Fitting a minibinder to a charged patch on a NIPSNAP domain

A surface that mixes acids and bases is awkward to bind, because a side chain that attracts one residue may repel its neighbor, and any charge that gets buried needs a partner to replace the water it loses. This site on a NIPSNAP domain-containing protein from Chloroflexota is such a surface, with charged and hydrophobic residues spread over helices and strands. The structures and binding effects described here are all computed, not measured, and may be mistaken.

The target sequence: MIYELRTYWAHPGKIEALHHRFRSLTLDIFARRGMQVVGFWTPQPATPETGDLVYLMAFSDAAAKEIAWEGFRADPEWQAGKAASEVDGPLVAQIVSTLLEPTDYSPLR

The starting minibinder, 79 residues long: SEDDRKVALAMSRISDLIEEVDYNPAGQGKLEAAVARAGKEFSDSMKERAAERLIRYFKAGLISEPELKRLLEILFSYR

The two are predicted to dock like this:
Amino acid sequence: MIYELRTYWAHPGKIEALHHRFRSLTLDIFARRGMQVVGFWTPQPATPETGDLVYLMAFSDAAAKEIAWEGFRADPEWQAGKAASEVDGPLVAQIVSTLLEPTDYSPLR
Amino acid sequence: SEDDRKVALAMSRISDLIEEVDYNPAGQGKLEAAVARAGKEFSDSMKERAAERLIRYFKAGLISEPELKRLLEILFSYR
């Protein structure tokens, strides 16, 4: 297994809308498309350096990850729901993604 | 194959950086550096496969035509 750590920064005043979009739209699309989420976390405390929301995805390999995200970005339900959620402006100011290979001592491998 | 795995890892990183630049253009240097690394390390056949993936990103609307041309120039800058 390979893992992807994603860190999101929300625009001012948009963090609750971002949480709502994950709850009401994004997680359902992940499930329908077979995209496995390990977990979601909020940094404590959240600072400009930590980001506002962090989550970990699991994929069989890097090719599977690329194919999965390509399909997600092109998904009509996602495109429509993202546009609807952003009628008052974009929610996300920045995303950073890190691809992670587990160590041999990791509980998740 | 080993070449398949190397191309997959590099293109996975490049696609992530394309997304990051869409949100924050300050990441352009990281994107170009990742493509340059592939150009330096890949065989000619691996570069052709990477180019096909970049063309696919353009056709999917993930990058513009000027961006495609720039990334291809960087990829093939090592001969």
């Amino acid at each position: 297994m390979i893992y992807e750590l994603r860190t999101y920064w929300a625009h001012p005043g948009k963090i609750e809308a971002l949480h709502h979009r994950f709850r009401s739209l994004t997680l359902d699309i992940f499930a329908r498309r077979g995209m496995q989420v390990v977990g979601f976390w909020t940094p404590q405390p959240a600072t400009p350096e930590t980001g506002d929301l962090v989550y970990l995805m699991a994929f069989s390999d890097a090719a599977a990850k690329e194919i999965a995200w390509e399909g997600f970005r092109a998904d009509p339900e996602w495109q429509a729901g993202k546009a609807a959620s952003e009628v008052d402006g974009p929610l996300v100011a920045q995303i950073v993604s890190t691809l992670l290979e587990p160590t041999d001592y990791s509980p998740l491998r | 194959s080993e070449d398949d795995r190397k191309v997959a890892l590099a293109m996975s990183r490049i696609s992530d950086l394309i997304e990051e630049v869409d949100y924050n253009p300050a990441g352009q240097g990281k994107l170009e550096a990742a493509v340059a690394r592939a150009g330096k390390e890949f065989s000619d056949s691996m570069k052709e496969r990477a180019a096909e993936r970049l063309i696919r990103y353009f056709k999917a609307g993930l990058i513009s035509e000027p961006e495609l041309k720039r990334l291809l120039e960087i990829l093939f800058s090592y001969r």

The binder meets the target through helix 1, helix 3 and a loop. Each variant applies its edits to the running best, beginning with this design.

The model says Leu9→Met with Arg53→Tyr weakens the interface. In helix 1, Leu9 rests against the target's Ala62, while Arg53 in helix 3 forms a salt bridge with the target's Glu66. Tyrosine cannot replace that positive charge, a plausible cost, but the variant has no reliable modelled placement and either edit could be responsible.

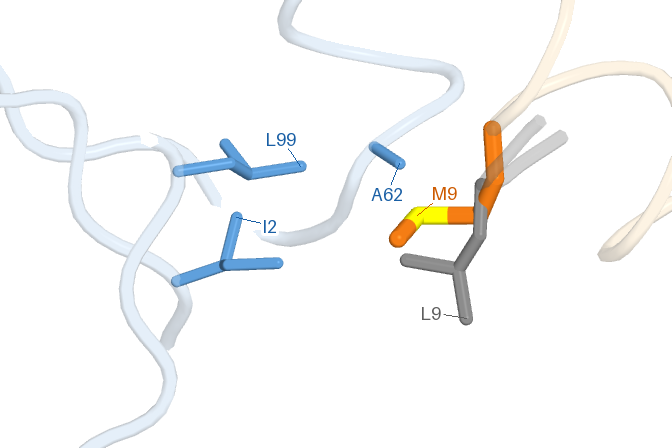
Leu9→Met, with the old side chain in gray, the new one in orange, and target residues Ile2, Ala62 and Leu99 in blue. Dashes in these pictures mark polar contacts in a single prediction; a bond that most other predictions lack is treated as absent in the text.

With Asp16→Trp and Arg56→Asn, predicted binding weakens. Asp16 in helix 1 sits near the target's like-charged Glu4, but also pairs with its Lys65 and hydrogen-bonds to its Ser97. Arg56 in helix 3 pairs with the target's Glu70. The new contacts are uncertain, though neither replacement can form a salt bridge.

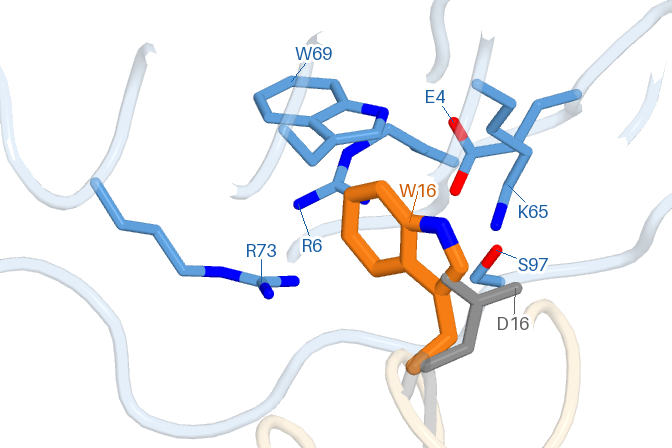
Asp16→Trp overlaid on the earlier pose, near target residues Glu4, Lys65, Trp69 and Ser97.

Swapping in Glu19→Leu and Arg56→Glu is expected to leave a weaker binder. The first edit removes helix 1's charged partner for the target's Arg6, and the second puts an acid where a base faced the target's Glu70. Either could hurt, and no dependable complex emerges.

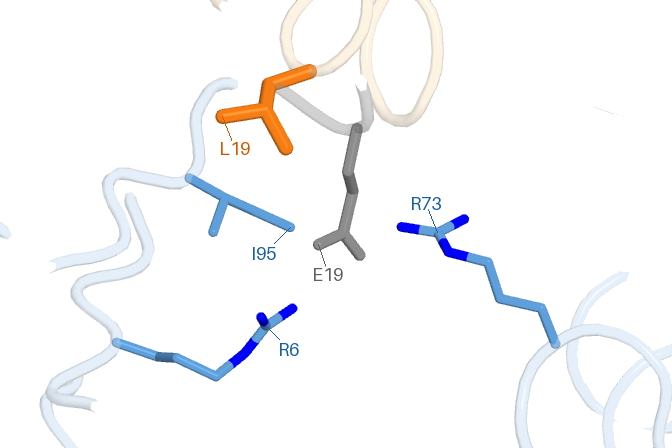
Glu19→Leu with target residues Arg6, Arg73 and Ile95.

The Ser12→Phe, Tyr23→Glu variant is predicted to bind less avidly than the running best. Both positions lie in helix 1, where Ser12 hydrogen-bonds to the target's Lys65 and Tyr23 covers its Val92 and Ile95. Phenylalanine may crowd the first site and glutamate may suit the greasy second site poorly, although the geometry is unresolved.

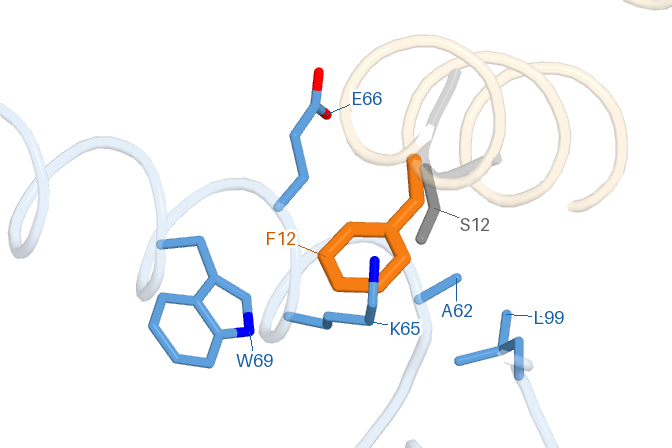
Ser12→Phe overlaid on the earlier pose, near target residues Ala62, Lys65, Glu66 and Trp69.

As a variant of the running best, Tyr57→Lys with Leu62→Glu is a stronger predicted binder. In helix 3, Tyr57 touches and hydrogen-bonds to the target's Glu66, whereas lysine makes a salt bridge to it, despite the target's positive Arg73 nearby. In the binder's loop, Glu62 keeps leucine's packing against that arginine and adds a salt bridge. Elsewhere, the binder's Ser15 gains a hydrogen bond to target Glu66, and its Tyr23 reaches target Ala93. Better charge matching probably helps, and both edits carry forward.

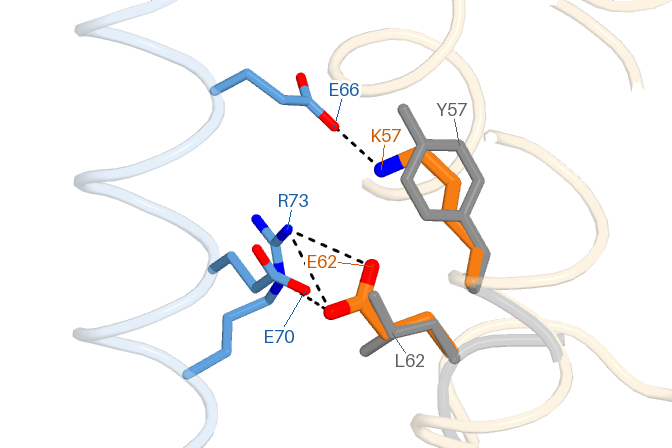
Tyr57→Lys and Leu62→Glu with target residues Glu66, Glu70 and Arg73.

I'd call Lys57→Arg about neutral for predicted binding. Arginine loses the bridge to the target's Glu66 and stays near its Arg73, while the binder's Glu20 leaves target Val96. New packing may compensate, with binder Glu19 against target Ile95 and binder Arg56 against target Glu70. Lys57 stays.

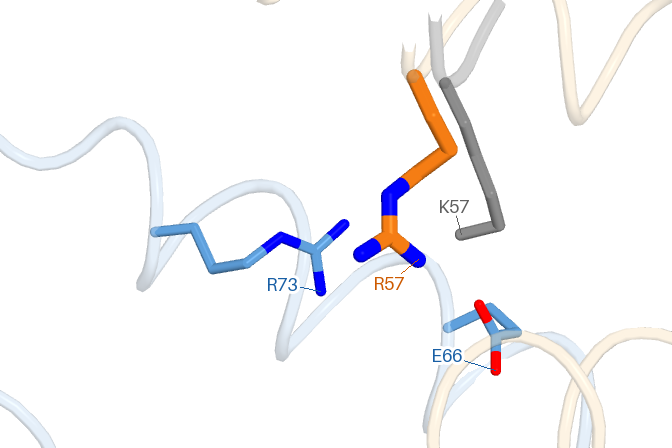
Lys57→Arg with target residues Glu66 and Arg73.

The model says Asp16→Leu with Glu19→Asp greatly weakens the interface. Leucine cannot reproduce aspartate's polar bonds to the target's Lys65 and Ser97, and the shorter acid at position 19 may struggle to reach the target's Arg6. Without a trustworthy structure, both explanations remain inferences.

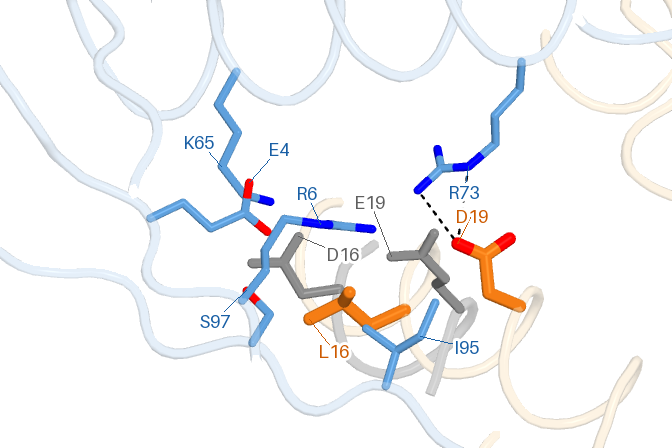
Asp16→Leu and Glu19→Asp with target residues Glu4, Arg6, Lys65 and Ser97.

With Asp16→Asn and Glu20→Lys, computed binding weakens sharply. Asparagine keeps roughly aspartate's shape but drops the charge that pairs with the target's Lys65. Lysine reverses the charge of a helix 1 residue lying against the target's Val96. The binder's placement becomes uncertain, and any relief of repulsion from the target's Glu4 seems outweighed.

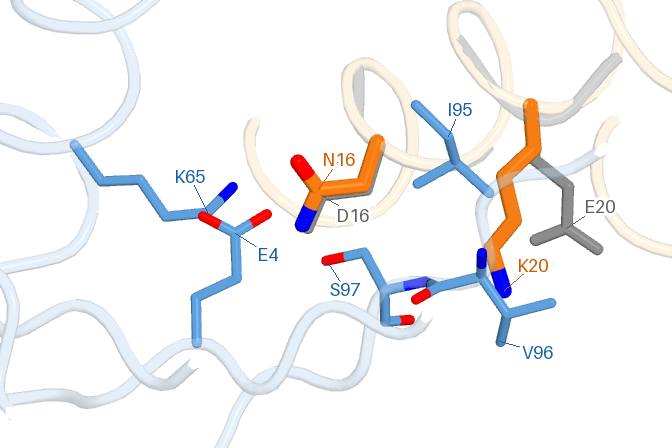
Asp16→Asn and Glu20→Lys overlaid on the earlier pose, near target residues Glu4, Lys65, Val96 and Ser97.

Swapping in Glu19→Trp is expected to leave a much weaker binder. A bulky neutral ring replaces the acid paired with the target's Arg6, and the model finds no convincing fit. This single edit ties the damage to position 19, though lost charge and added bulk could both contribute.

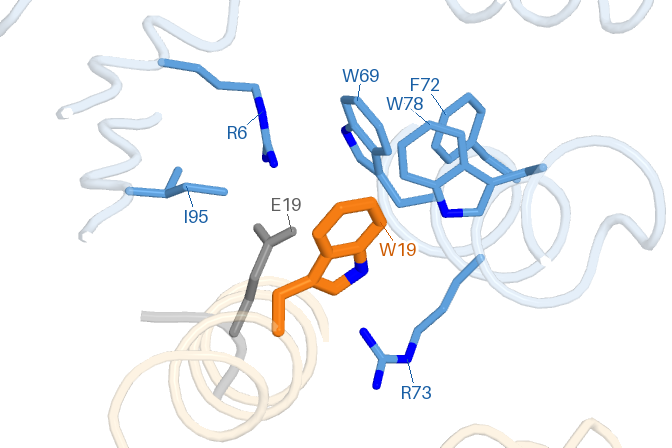
Glu19→Trp with target residues Arg6, Trp69, Phe72, Arg73, Trp78 and Ile95.

The Glu20→Gln, Glu67→Thr variant is predicted to bind less avidly than the running best. Glutamine leans on the target's Val96 just as glutamate does, and binder position 67, in helix 4, makes no lasting contact in either form. Both edits remove negative charge, but the contacts don't explain the loss.

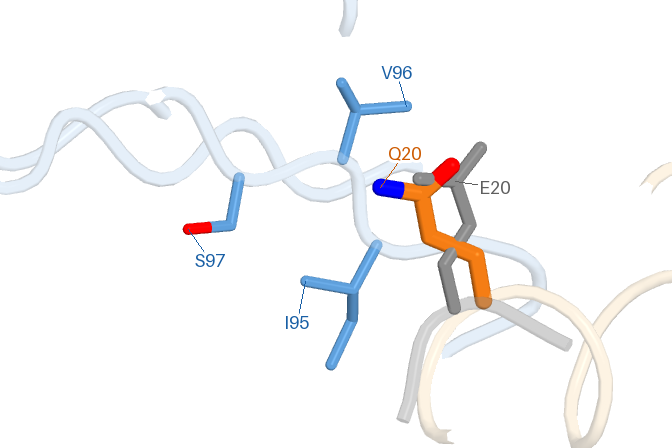
Glu20→Gln with target residues Ile95, Val96 and Ser97.

As a variant of the running best, Asp22→Ser is a stronger binder in the model. Neither side chain at this helix 1 position steadily touches the target. The binder's Arg56 gains packing against target Glu70 and its Glu20 eases off target Val96, so the benefit may be indirect, with no clear cause in the contacts. Ser22 is kept.

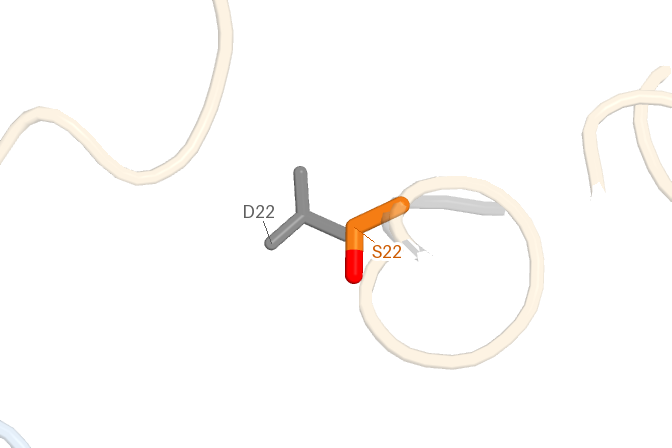
Asp22→Ser, with no target residue close enough to draw.

I'd call Glu62→Phe a heavy loser for predicted binding. The ring still lies against the target's Arg73, but the salt bridge is gone. The binder's Glu19 gains contact with target Ile95 and its Lys57 no longer sits close to target Arg73, yet neither change rescues the variant. Packing alone seems a poor substitute for a polar interaction at this loop position.

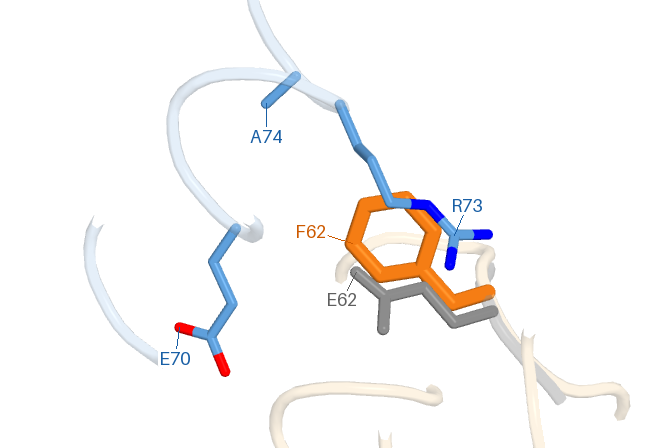
Glu62→Phe with target residues Glu70, Arg73 and Ala74.

The model says Asp4→Glu with Glu19→Asp severely weakens the interface. Asp4, early in helix 1, has no stable target contact, so suspicion falls on shortening the acid that reaches the target's Arg6. The edits aren't separated, however, and the variant's bound arrangement is unclear.

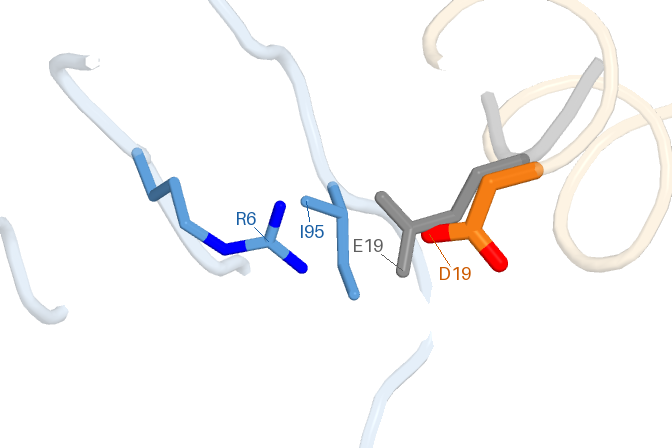
Glu19→Asp with target residues Arg6 and Ile95.

With Ser12→Phe and Glu62→Tyr, predicted binding falls steeply. Aromatic rings replace both the serine bonded to the target's Lys65 and the acid paired with its Arg73. No reliable complex results, but the outcome fits the earlier losses with rings at these positions.

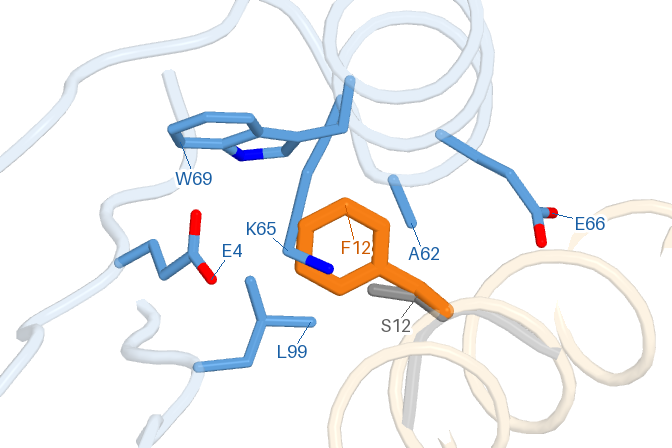
Ser12→Phe overlaid on the earlier pose, near target residues Glu4, Lys65, Trp69 and Leu99.

Swapping in Glu20→Asp and Glu62→Asn is expected to leave a much stronger binder. Asn62 gives up the salt bridge to the target's Arg73 but still touches it, and now nestles against target Glu70 and hydrogen-bonds to its backbone. An amide can donate a hydrogen bond, which a carboxylate cannot. Glu20 only grazes the target's Ile95 and Val96, and Asp20 grazes just the former.

The wider interface shifts too. The binder's Met11 and Lys57 settle against target Glu66, and its Arg53 adds a bridge to target Glu70. Meanwhile, binder Leu9 leaves target Ala62, and binder Ser15 and Asp16 lose their hydrogen bonds to target Glu66 and Ser97, respectively. This suggests a snugger seat on the target's helix. Both edits carry forward.

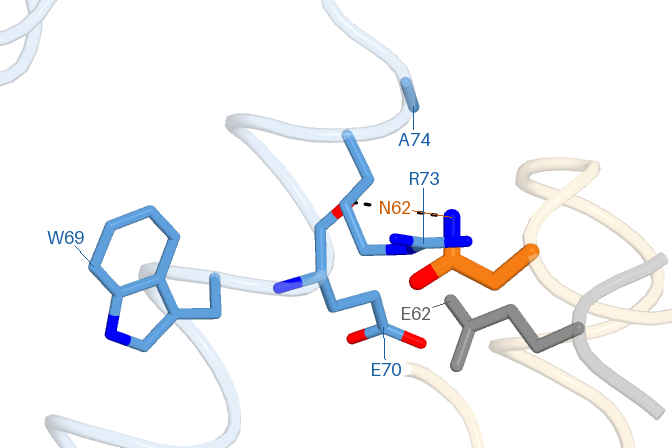
Glu62→Asn with target residues Trp69, Glu70, Arg73 and Ala74.

The Ala8→Leu, Arg53→Tyr variant is predicted to bind far less avidly than the running best. Arg53 now bridges the target's Glu66 and Glu70, which tyrosine cannot do. In helix 1, leucine may also be too large where Ala8 meets the target's Ala63. The model cannot place this variant securely, and the blame may be shared.

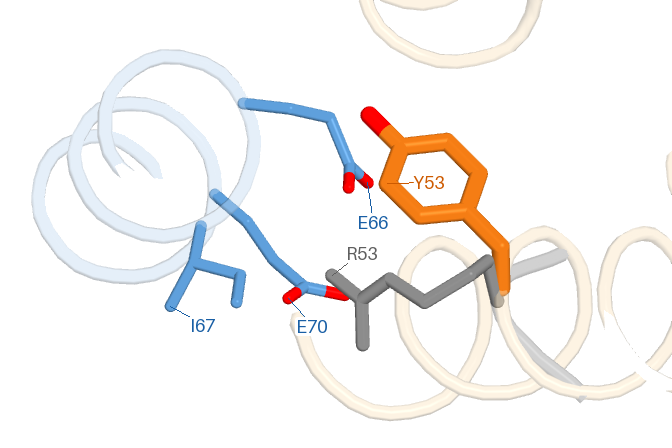
Arg53→Tyr overlaid on the earlier pose, near target residues Glu66, Ile67 and Glu70.

As a variant of the running best, Asp20→Glu is a much weaker predicted binder. The restored glutamate merely brushes the target's Ile95 and Val96, yet much of the earlier shift reverses. The binder's Ser15 and Asp16 recover their hydrogen bonds, while its Met11 and Lys57 lose packing against target Glu66 and its Arg53 loses the bridge to target Glu70. So Asp20 matters in its own right, perhaps because the shorter side chain lets the binder sit differently.

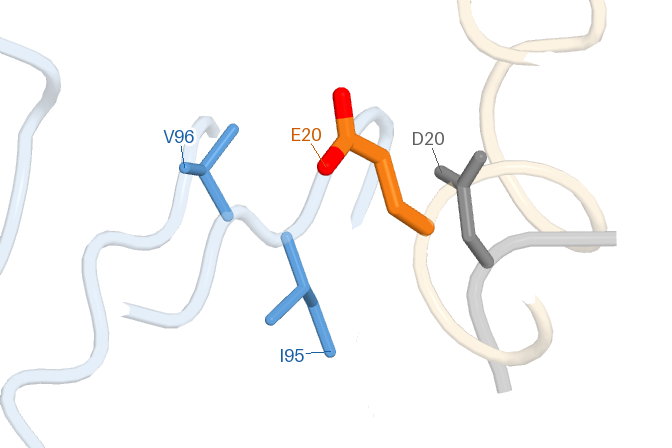
Asp20→Glu with target residues Ile95 and Val96.

The best design overall carries Glu20→Asp, Asp22→Ser, Tyr57→Lys and Leu62→Asn. It is predicted to bind far better than the starting design, with a confidently modelled interface.

Its sequence: SEDDRKVALAMSRISDLIEDVSYNPAGQGKLEAAVARAGKEFSDSMKERAAERLIRKFKAGNISEPELKRLLEILFSYR

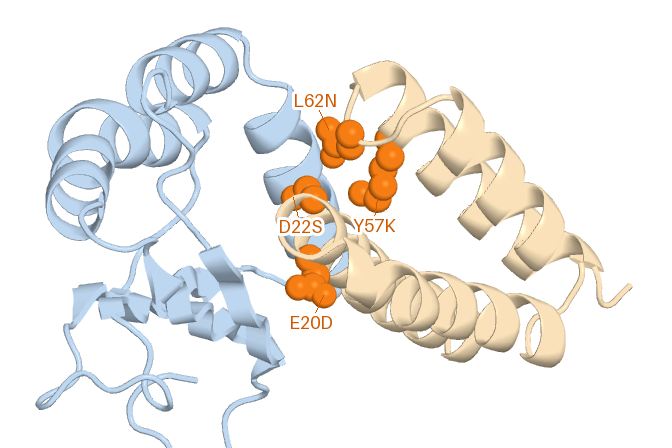
The final complex, with the target in pale blue, the binder in pale orange, and side chains that differ from the start as orange spheres.

The predictions favor a binder that answers this target's charges locally. On helix 3, that means bases, Arg53 and Lys57, facing the target's Glu66 and Glu70. On helix 1, it means acids, Asp16 for the target's Lys65 and the longer Glu19 for its Arg6. Around these, the binder's small Ser12 hydrogen-bonds to target Lys65, while its Ala8, Met11 and Tyr23 supply packing, the last against target Val92 and Ile95.

Loop position 62 fares best with a polar, nonaromatic side chain, and the short Asp20 and Ser22 are favored despite making little or no contact. The changes to avoid, as far as these often paired edits can show, are stripping the charge from binder positions 16, 19 or 53, shortening Glu19, lengthening Asp20, and putting aromatic rings at positions 12, 19 or 62.